# Refining a Minibinder Against a Stress-Response A/B Barrel Protein, One Candidate at a Time

The target was a stress-response A/B barrel domain-containing protein from Mycena.

Target sequence: MSLHTDAVRAIGIFKARREFTPEEINASAPQVIEHIRKIPIIQSNITKYEVSYKAERLGKTLASELGLNDTVYTTVIVIEGPSHEKIREALTHPDYLAVIKGSLEHATDLEHFHFFSAEFTTVI

Starting binder sequence: NLSPSQYESLRAGDYFLMNLDFILFFKYGLDEEYYQAVREKYKDFYSDEEIDEVVEKVKKFLAQ

The structures and the binding changes described here are all a computational model's predictions; none of them was measured in an experiment.

## Candidate 1: Q6M and L20A

When Q6M and L20A were modeled together in the starting binder, the complex with the target was predicted to be strongly destabilized. Both positions lie on the binder's first helix. Gln6 had packed against the target's Pro94, and Met6 still did. The change at position 20 was larger. Leu20 had rested against five target residues, Phe20, Ile25, Ser28, His106 and Ala107, while Ala20 kept only Phe20. Alanine is much smaller than leucine, so lost nonpolar contact probably contributed, though the two mutations were not separated. The starting binder remained the running best.

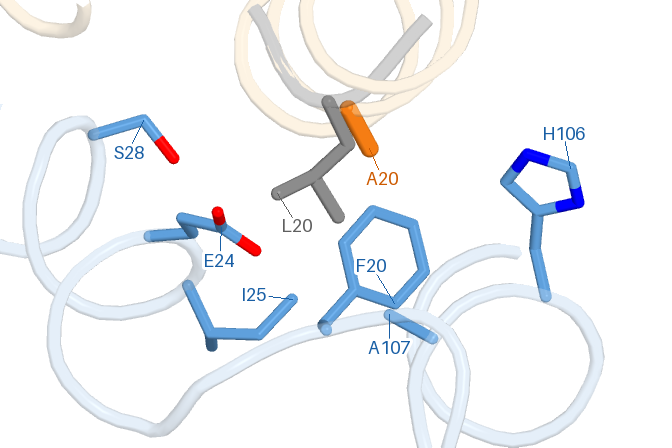
Close-up of L20A, with the old side chain in gray, the new one in orange and the target's residues in blue, including Phe20, Ile25, Ser28, His106 and Ala107. In every panel, a dashed line is a polar contact in that particular model; the text goes by what most predictions agree on, which may be fewer bonds.

## Candidate 2: L20F and Y28M

Variant L20F/Y28M was predicted to behave as a badly compromised binder. Leu20 was the same broad nonpolar contact as before, and Tyr28, further along the first helix, had hydrogen-bonded through its side chain to the backbone of the target's Glu19. The model could not place the new complex reliably, so the contacts of Phe20 and Met28 cannot be read. Phenylalanine is bulkier than leucine and may have fitted poorly, while methionine could not replace tyrosine's hydrogen bond. Either mutation could have been responsible. The starting binder was kept.

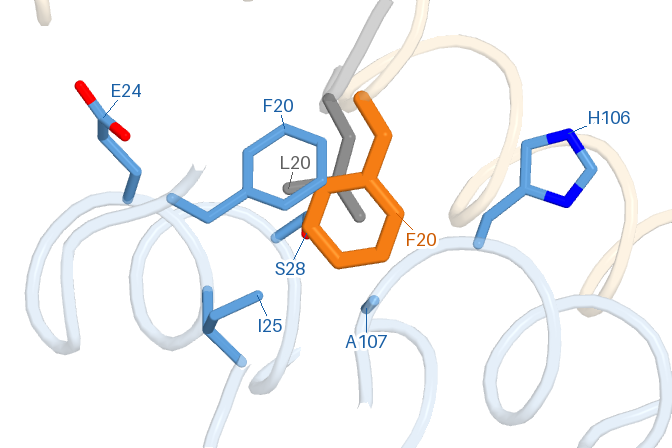
Close-up of L20F beside the target's Phe20, Glu24, Ile25, Ser28, His106 and Ala107.

## Candidate 3: F16Y and D21N

Swapped into the running best, F16Y and D21N together were predicted to impair binding. Phe16, in the middle of the first helix, had packed on the target's Ile25, Ser28, Ala29, Val32, Ser103 and Ala107. Tyr16 held all of these except Ile25. Asp21 had hydrogen-bonded to the target's His106, and Asn21 made no lasting contact. Nearby, the binder's Leu20 lost His106 and Ala107, and its Leu24 lost Glu19. Tyrosine adds a polar group to a largely nonpolar contact, which may have counted against it, but the loss at position 21 is an equally plausible cause. The running best was unchanged.

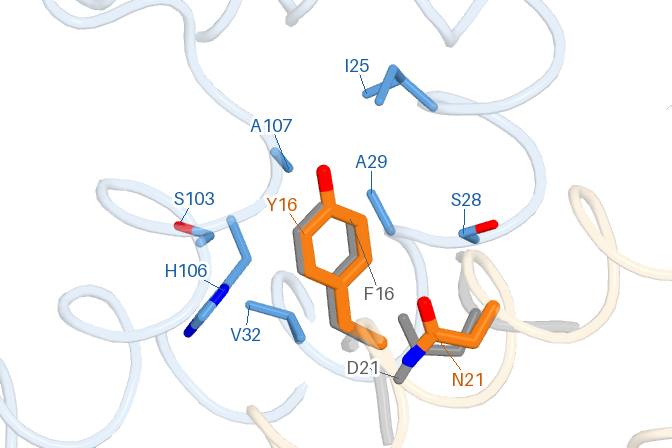
Close-up of F16Y and D21N, with the target's Ile25, Ser28, Ala29, Val32, Ser103, His106 and Ala107.

## Candidate 4: Q6E and L17N

After Q6E and L17N, the binder likely bound tighter, according to the model. Glu6 packed on the target's Pro94 just as Gln6 had. Leu17, on the first helix, had touched the target's Gly102, Ser103 and His106. Asn17 packed only on His106, but its backbone now hydrogen-bonded to that same residue. Elsewhere, the binder's Ser9 lost a backbone hydrogen bond to the target's His35. The gain came despite less packing, which suggests that leucine's bulk was not needed at position 17. How much each mutation contributed is unknown. Both were carried forward in the new running best.

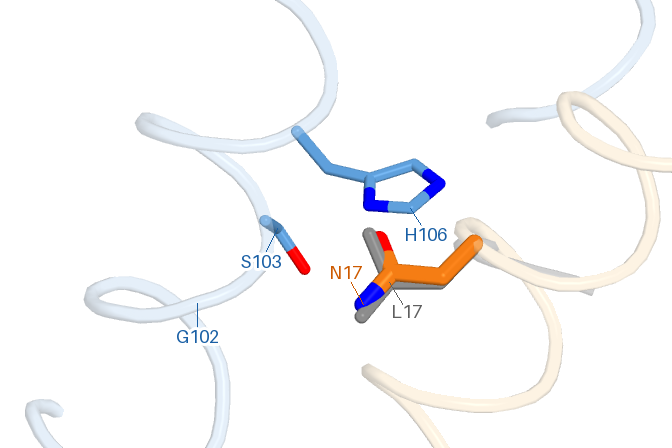
Close-up of L17N beside the target's Gly102, Ser103 and His106.

## Candidate 5: S9E and D21V

Our calculations indicated that S9E and D21V together strongly disfavored complex formation with the target. Ser9, near the start of the first helix, had used its side chain to hydrogen-bond to the target's His35 and to the backbone of Asp95, and it also packed on His35, Ala98 and Val99. Asp21 had hydrogen-bonded to the target's His106. No trustworthy placement emerged for the new complex, so its contacts say little. Glutamate is larger than serine and negatively charged, a doubtful match for a site beside Asp95, while valine cannot make the hydrogen bond that Asp21 made. The running best from candidate 4 stood.

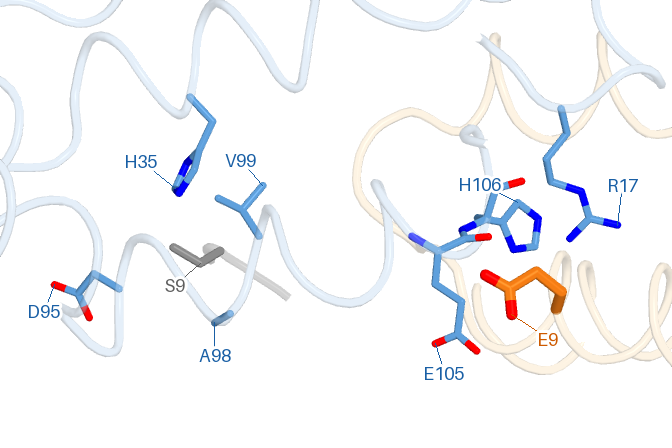
Close-up of S9E, laid onto the earlier design's pose, near the target's His35, Asp95, Ala98 and Val99.

## Candidate 6: F16H and N19Y

F16H combined with N19Y appeared detrimental to binding in the predictions. His16 gained hydrogen bonds to the target's Ser28 and Ser103 and still packed on Ile25 and Val32, but it no longer packed on Ala29 or Ala107 as Phe16 had. Asn19, also on the first helix, had packed on the target's Ser28; Tyr19 kept that contact and added Ala27. The binder's Leu20 lost its own contact with Ser28. Histidine is more polar than phenylalanine, so it may suit this largely nonpolar spot less well, even with new hydrogen bonds. The part played by N19Y remains open. The running best did not change.

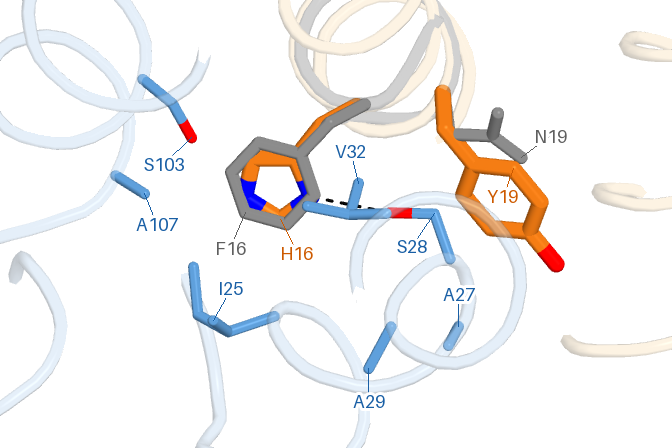
Close-up of F16H and N19Y, with the target's Ile25, Ala27, Ser28, Ala29, Val32, Ser103 and Ala107.

## Candidate 7: K27R and K41I

When K27R and K41I were modeled together, the complex was predicted to be strongly destabilized. Lys27, towards the end of the first helix, had formed a salt bridge with the target's Glu24, packed on it, and hydrogen-bonded to the backbone of Glu19. Arg27 did all of this too. Lys41, on the second helix, had made only slight contact with the target's His106, and Ile41 made none that lasted. These small differences do not explain so large a predicted loss. The running best was retained.

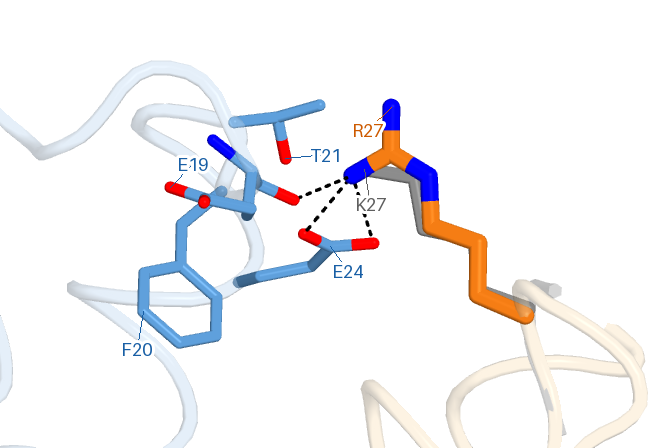
Close-up of K27R beside the target's Glu19, Phe20, Thr21 and Glu24.

## Candidate 8: L10Q and V55A

Variant L10Q/V55A was predicted to behave as an improved binder. Leu10, on the first helix, had packed on the target's Ala98, while Gln10 only grazed it. Position 55, on the third helix, had no lasting contact with the target either before or after. Other parts of the binder shifted: the backbone of Glu6 gained a hydrogen bond to the target's Asp95, Ile23 gained packing on Phe20, and Leu20 lost Ser28. Leucine's nonpolar contact at position 10 was evidently dispensable in the model, but the contacts do not show which mutation helped. Both were carried forward in the new running best.

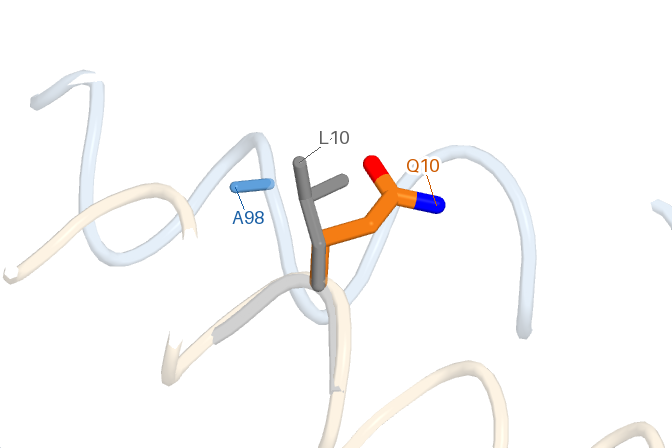
Close-up of L10Q beside the target's Ala98.

## Candidate 9: G13T and F61N

Swapped into the running best, G13T and F61N together were predicted to impair binding severely. Gly13, on the first helix, had lightly touched the target's Val32, Val99 and Ser103. Thr13 hydrogen-bonded through its side chain to the backbone of Ala98 and Val99 and packed on Gly102. Phe61, on the third helix, had packed on the target's Glu24 and Ala27, whereas Asn61 made no lasting contact. The binder's Ser9 also stopped packing on Asp95. Losing a large aromatic side chain at position 61 may have cost more than Thr13 gained, but added bulk at position 13 could also have hurt. The running best from candidate 8 was kept.

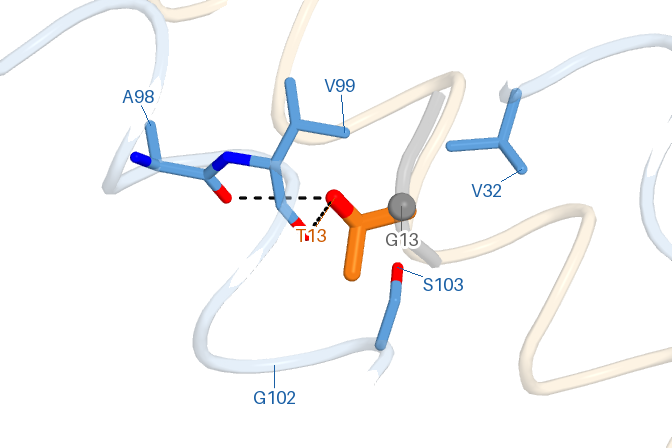
Close-up of G13T, with the target's Val32, Ala98, Val99, Gly102 and Ser103.

## Candidate 10: S5P and E8F

After S5P and E8F, the binder likely bound more loosely, according to the model. Ser5, at the start of the first helix, had hydrogen-bonded to the target's Asp95; Pro5 only brushed against it. Position 8 made slight contact with the target's His35 whether it held glutamate or phenylalanine. The backbone of Ser9 gained a hydrogen bond to His35, while that of Glu6 lost its bond to Asp95. Proline's side chain cannot hydrogen-bond, which may explain part of the loss, although E8F was never tested alone. The running best was unchanged.

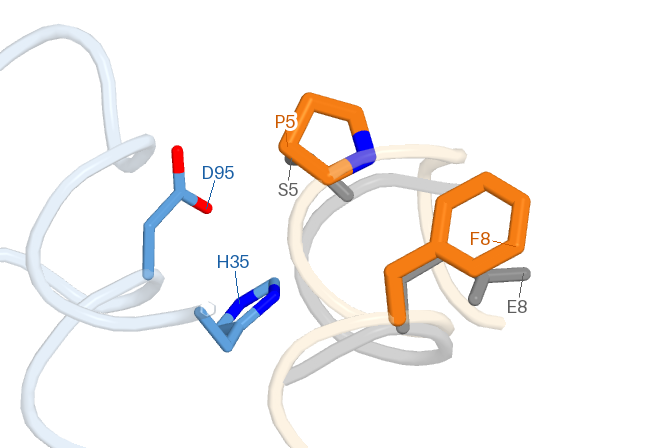
Close-up of S5P and E8F beside the target's His35 and Asp95.

## Candidate 11: G13Y and Y28I

Our calculations indicated that G13Y and Y28I together strongly disfavored complex formation with the target. Tyr13 packed on the target's Ala98, Val99 and Gly102, far more contact than Gly13 had made. Tyr28 had by now been only lightly in touch with Glu19, and Ile28 had no lasting contact. Meanwhile, the binder's Ser5 lost its hydrogen bond to Asp95, and Glu6 lost both its packing on Pro94 and its backbone hydrogen bond to Asp95. A side chain as large as tyrosine may have crowded a place that had held glycine, though Y28I cannot be ruled out. The running best stood.

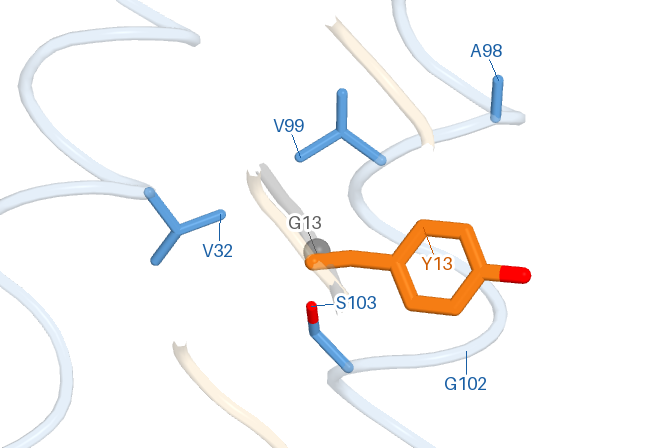
Close-up of G13Y, with the target's Val32, Ala98, Val99, Gly102 and Ser103.

## Candidate 12: Q10N and Y15F

Q10N combined with Y15F appeared detrimental to binding in the predictions. Asn10 hydrogen-bonded to the target's Lys101, where Gln10 had only grazed Ala98. Phe15 packed on the target's Gln31 just as Tyr15 had. The binder's Asp14 gained packing and a salt bridge with Lys101, but Glu6 left Pro94 and came close to Asp95. Two negative charges near each other repel, which may have offset the new contacts. The running best was retained.

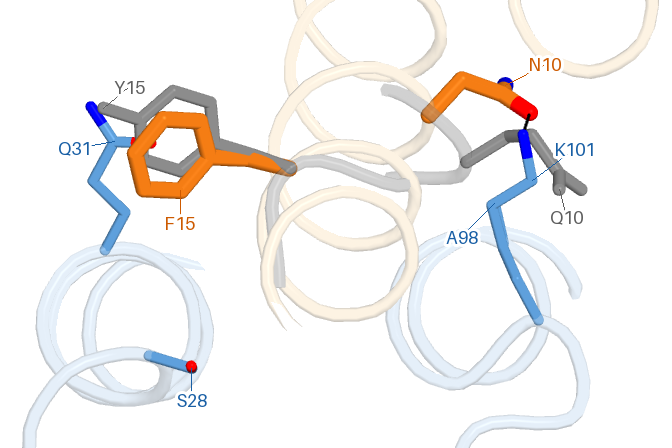
Close-up of Y15F and Q10N, with the target's Ser28, Gln31, Ala98 and Lys101.

## Candidate 13: S9G and L24F

When S9G and L24F were modeled together, the complex was predicted to be destabilized. Ser9 had hydrogen-bonded to the target's His35 and to the backbone of Asp95, and it packed on Asp95, Ala98 and Val99. Gly9 only skimmed His35, Ala98 and Val99. Leu24, on the first helix, had packed on the target's Glu19 and Phe20, and Phe24 kept only Glu19. Small gains elsewhere, Glu6 on Ala98 and Leu20 on Ser28, came with the loss of Glu6's backbone hydrogen bond to Asp95. Glycine has no side chain with which to replace serine's hydrogen bonds, a likely part of the cost, but L24F may have added to it. The running best did not change.

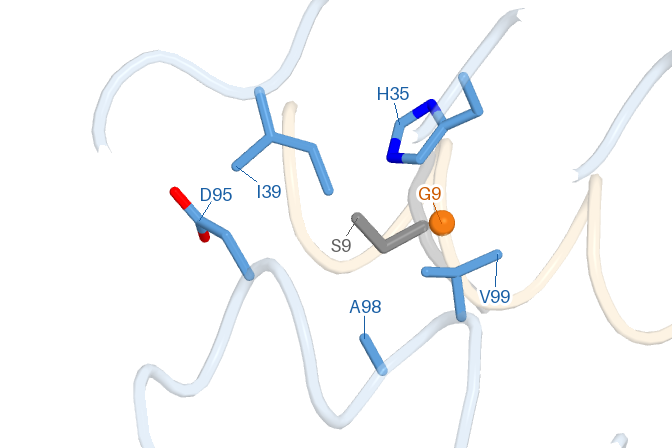
Close-up of S9G, with the target's His35, Ile39, Asp95, Ala98 and Val99.

## Candidate 14: F16M and N17A

Variant F16M/N17A was predicted to behave as a binder roughly equivalent to the running best. Met16 packed on the target's Ser28, Ala29, Val32 and Ser103, giving up Ile25 and Ala107. Ala17 still packed on His106, as Asn17 had, and the binder's Leu20 gained Ser28. Methionine is nonpolar like phenylalanine, which may be why it was tolerated, although opposing effects from the two mutations could also have cancelled. With no predicted gain, neither was carried forward.

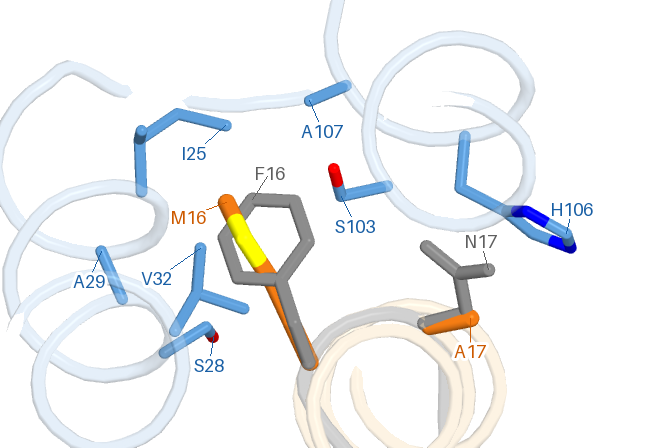
Close-up of F16M and N17A, with the target's Ile25, Ser28, Ala29, Val32, Ser103, His106 and Ala107.

## Candidate 15: E6Q and K57E

Swapped into the running best, E6Q and K57E together were predicted to impair binding. Gln6 still packed on the target's Pro94, but the backbone hydrogen bond from position 6 to Asp95 disappeared. Lys57, on the third helix, had made slight contact with the target's Gln31, and Glu57 made none that lasted. Removing a negative charge near Asp95 might have been expected to help, so charge at position 6 does not account for the result; the lost hydrogen bond might, as might K57E. The running best was kept.

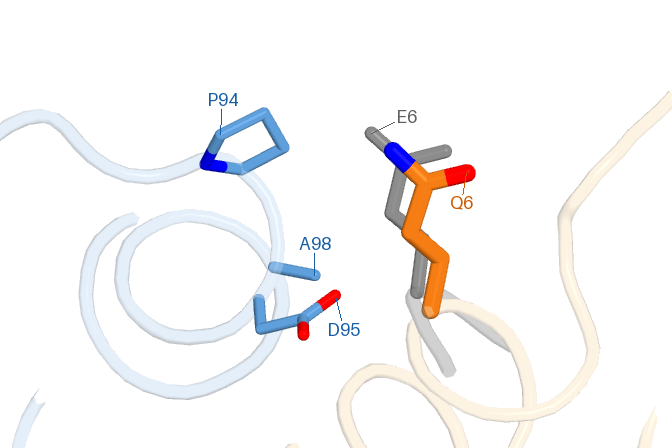
Close-up of E6Q beside the target's Pro94, Asp95 and Ala98.

## Candidate 16: E8T and K27R

After E8T and K27R, the binder likely bound much more loosely, according to the model. Thr8 touched the target's His35 as slightly as Glu8 had. Arg27 kept the salt bridge with Glu24 and the hydrogen bond to the backbone of Glu19, but no longer packed on Glu24. That one lost contact seems too small to explain the size of the predicted drop. The running best from candidate 8 therefore remained in place.

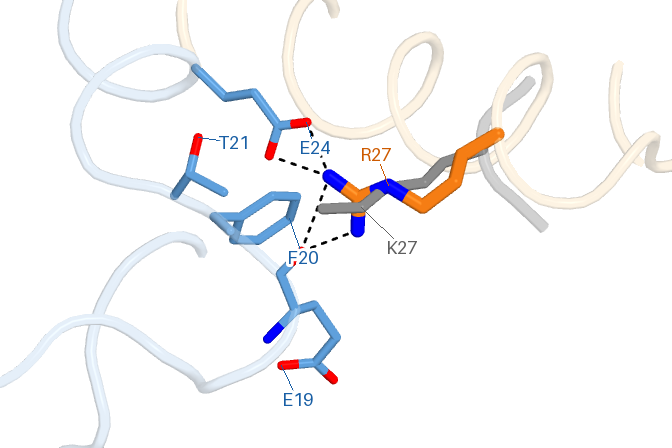
Close-up of K27R beside the target's Glu19, Phe20, Thr21 and Glu24.

## The final design

The best design overall was the one reached at candidate 8, which carried Q6E, L10Q, L17N and V55A. It was predicted to bind far better than the starting binder, and its interface was modeled with confidence.

Final binder sequence: NLSPSEYESQRAGDYFNMNLDFILFFKYGLDEEYYQAVREKYKDFYSDEEIDEVAEKVKKFLAQ

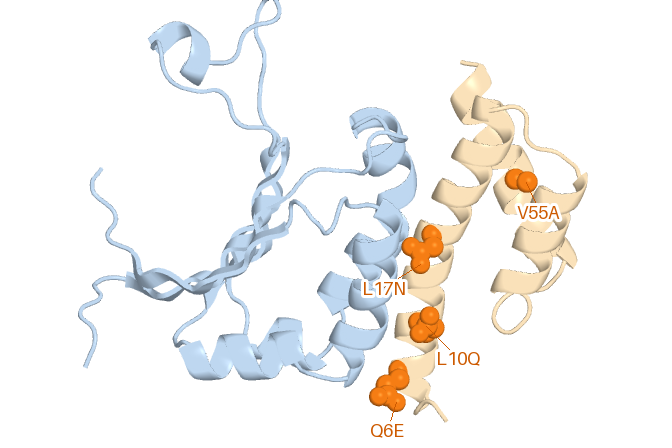
The whole final complex, with the target in pale blue, the binder in pale orange, and the side chains that differ from the start shown as orange spheres.

## What this target wants from a binder

The predictions favored a first helix that carries most of the interface, with nonpolar side chains at its center. Position 16 favored a nonpolar residue: phenylalanine was best supported, methionine held level in a paired test, and the pairs containing tyrosine or histidine fared worse. Leucine was favored at position 20, since the pairs with smaller alanine and larger phenylalanine both did far worse. Leucine at position 24 and phenylalanine at position 61 also looked worth keeping, each on the evidence of a single pair.

Around this core, the predictions favored small or polar side chains that can hydrogen-bond. Serine at positions 5 and 9 reached the target's Asp95, and Ser9 also reached His35. Asp21 paired with His106. Lysine was favored at position 27, facing Glu19 and Glu24; both pairs containing arginine did far worse, for reasons the contacts do not reveal. Glycine was favored at position 13, where both pairs with larger residues lost heavily even though they gained contacts.

Positions 6, 10 and 17 did not need to be nonpolar. Glutamate, glutamine and asparagine there were all part of improved designs, though always alongside another mutation. The broader caution is that added contacts did not reliably bring better predicted binding. The predictions favored protecting the nonpolar center and the hydrogen bonds around it, and avoiding polar groups at position 16, bulk at position 13, and changes to Lys27.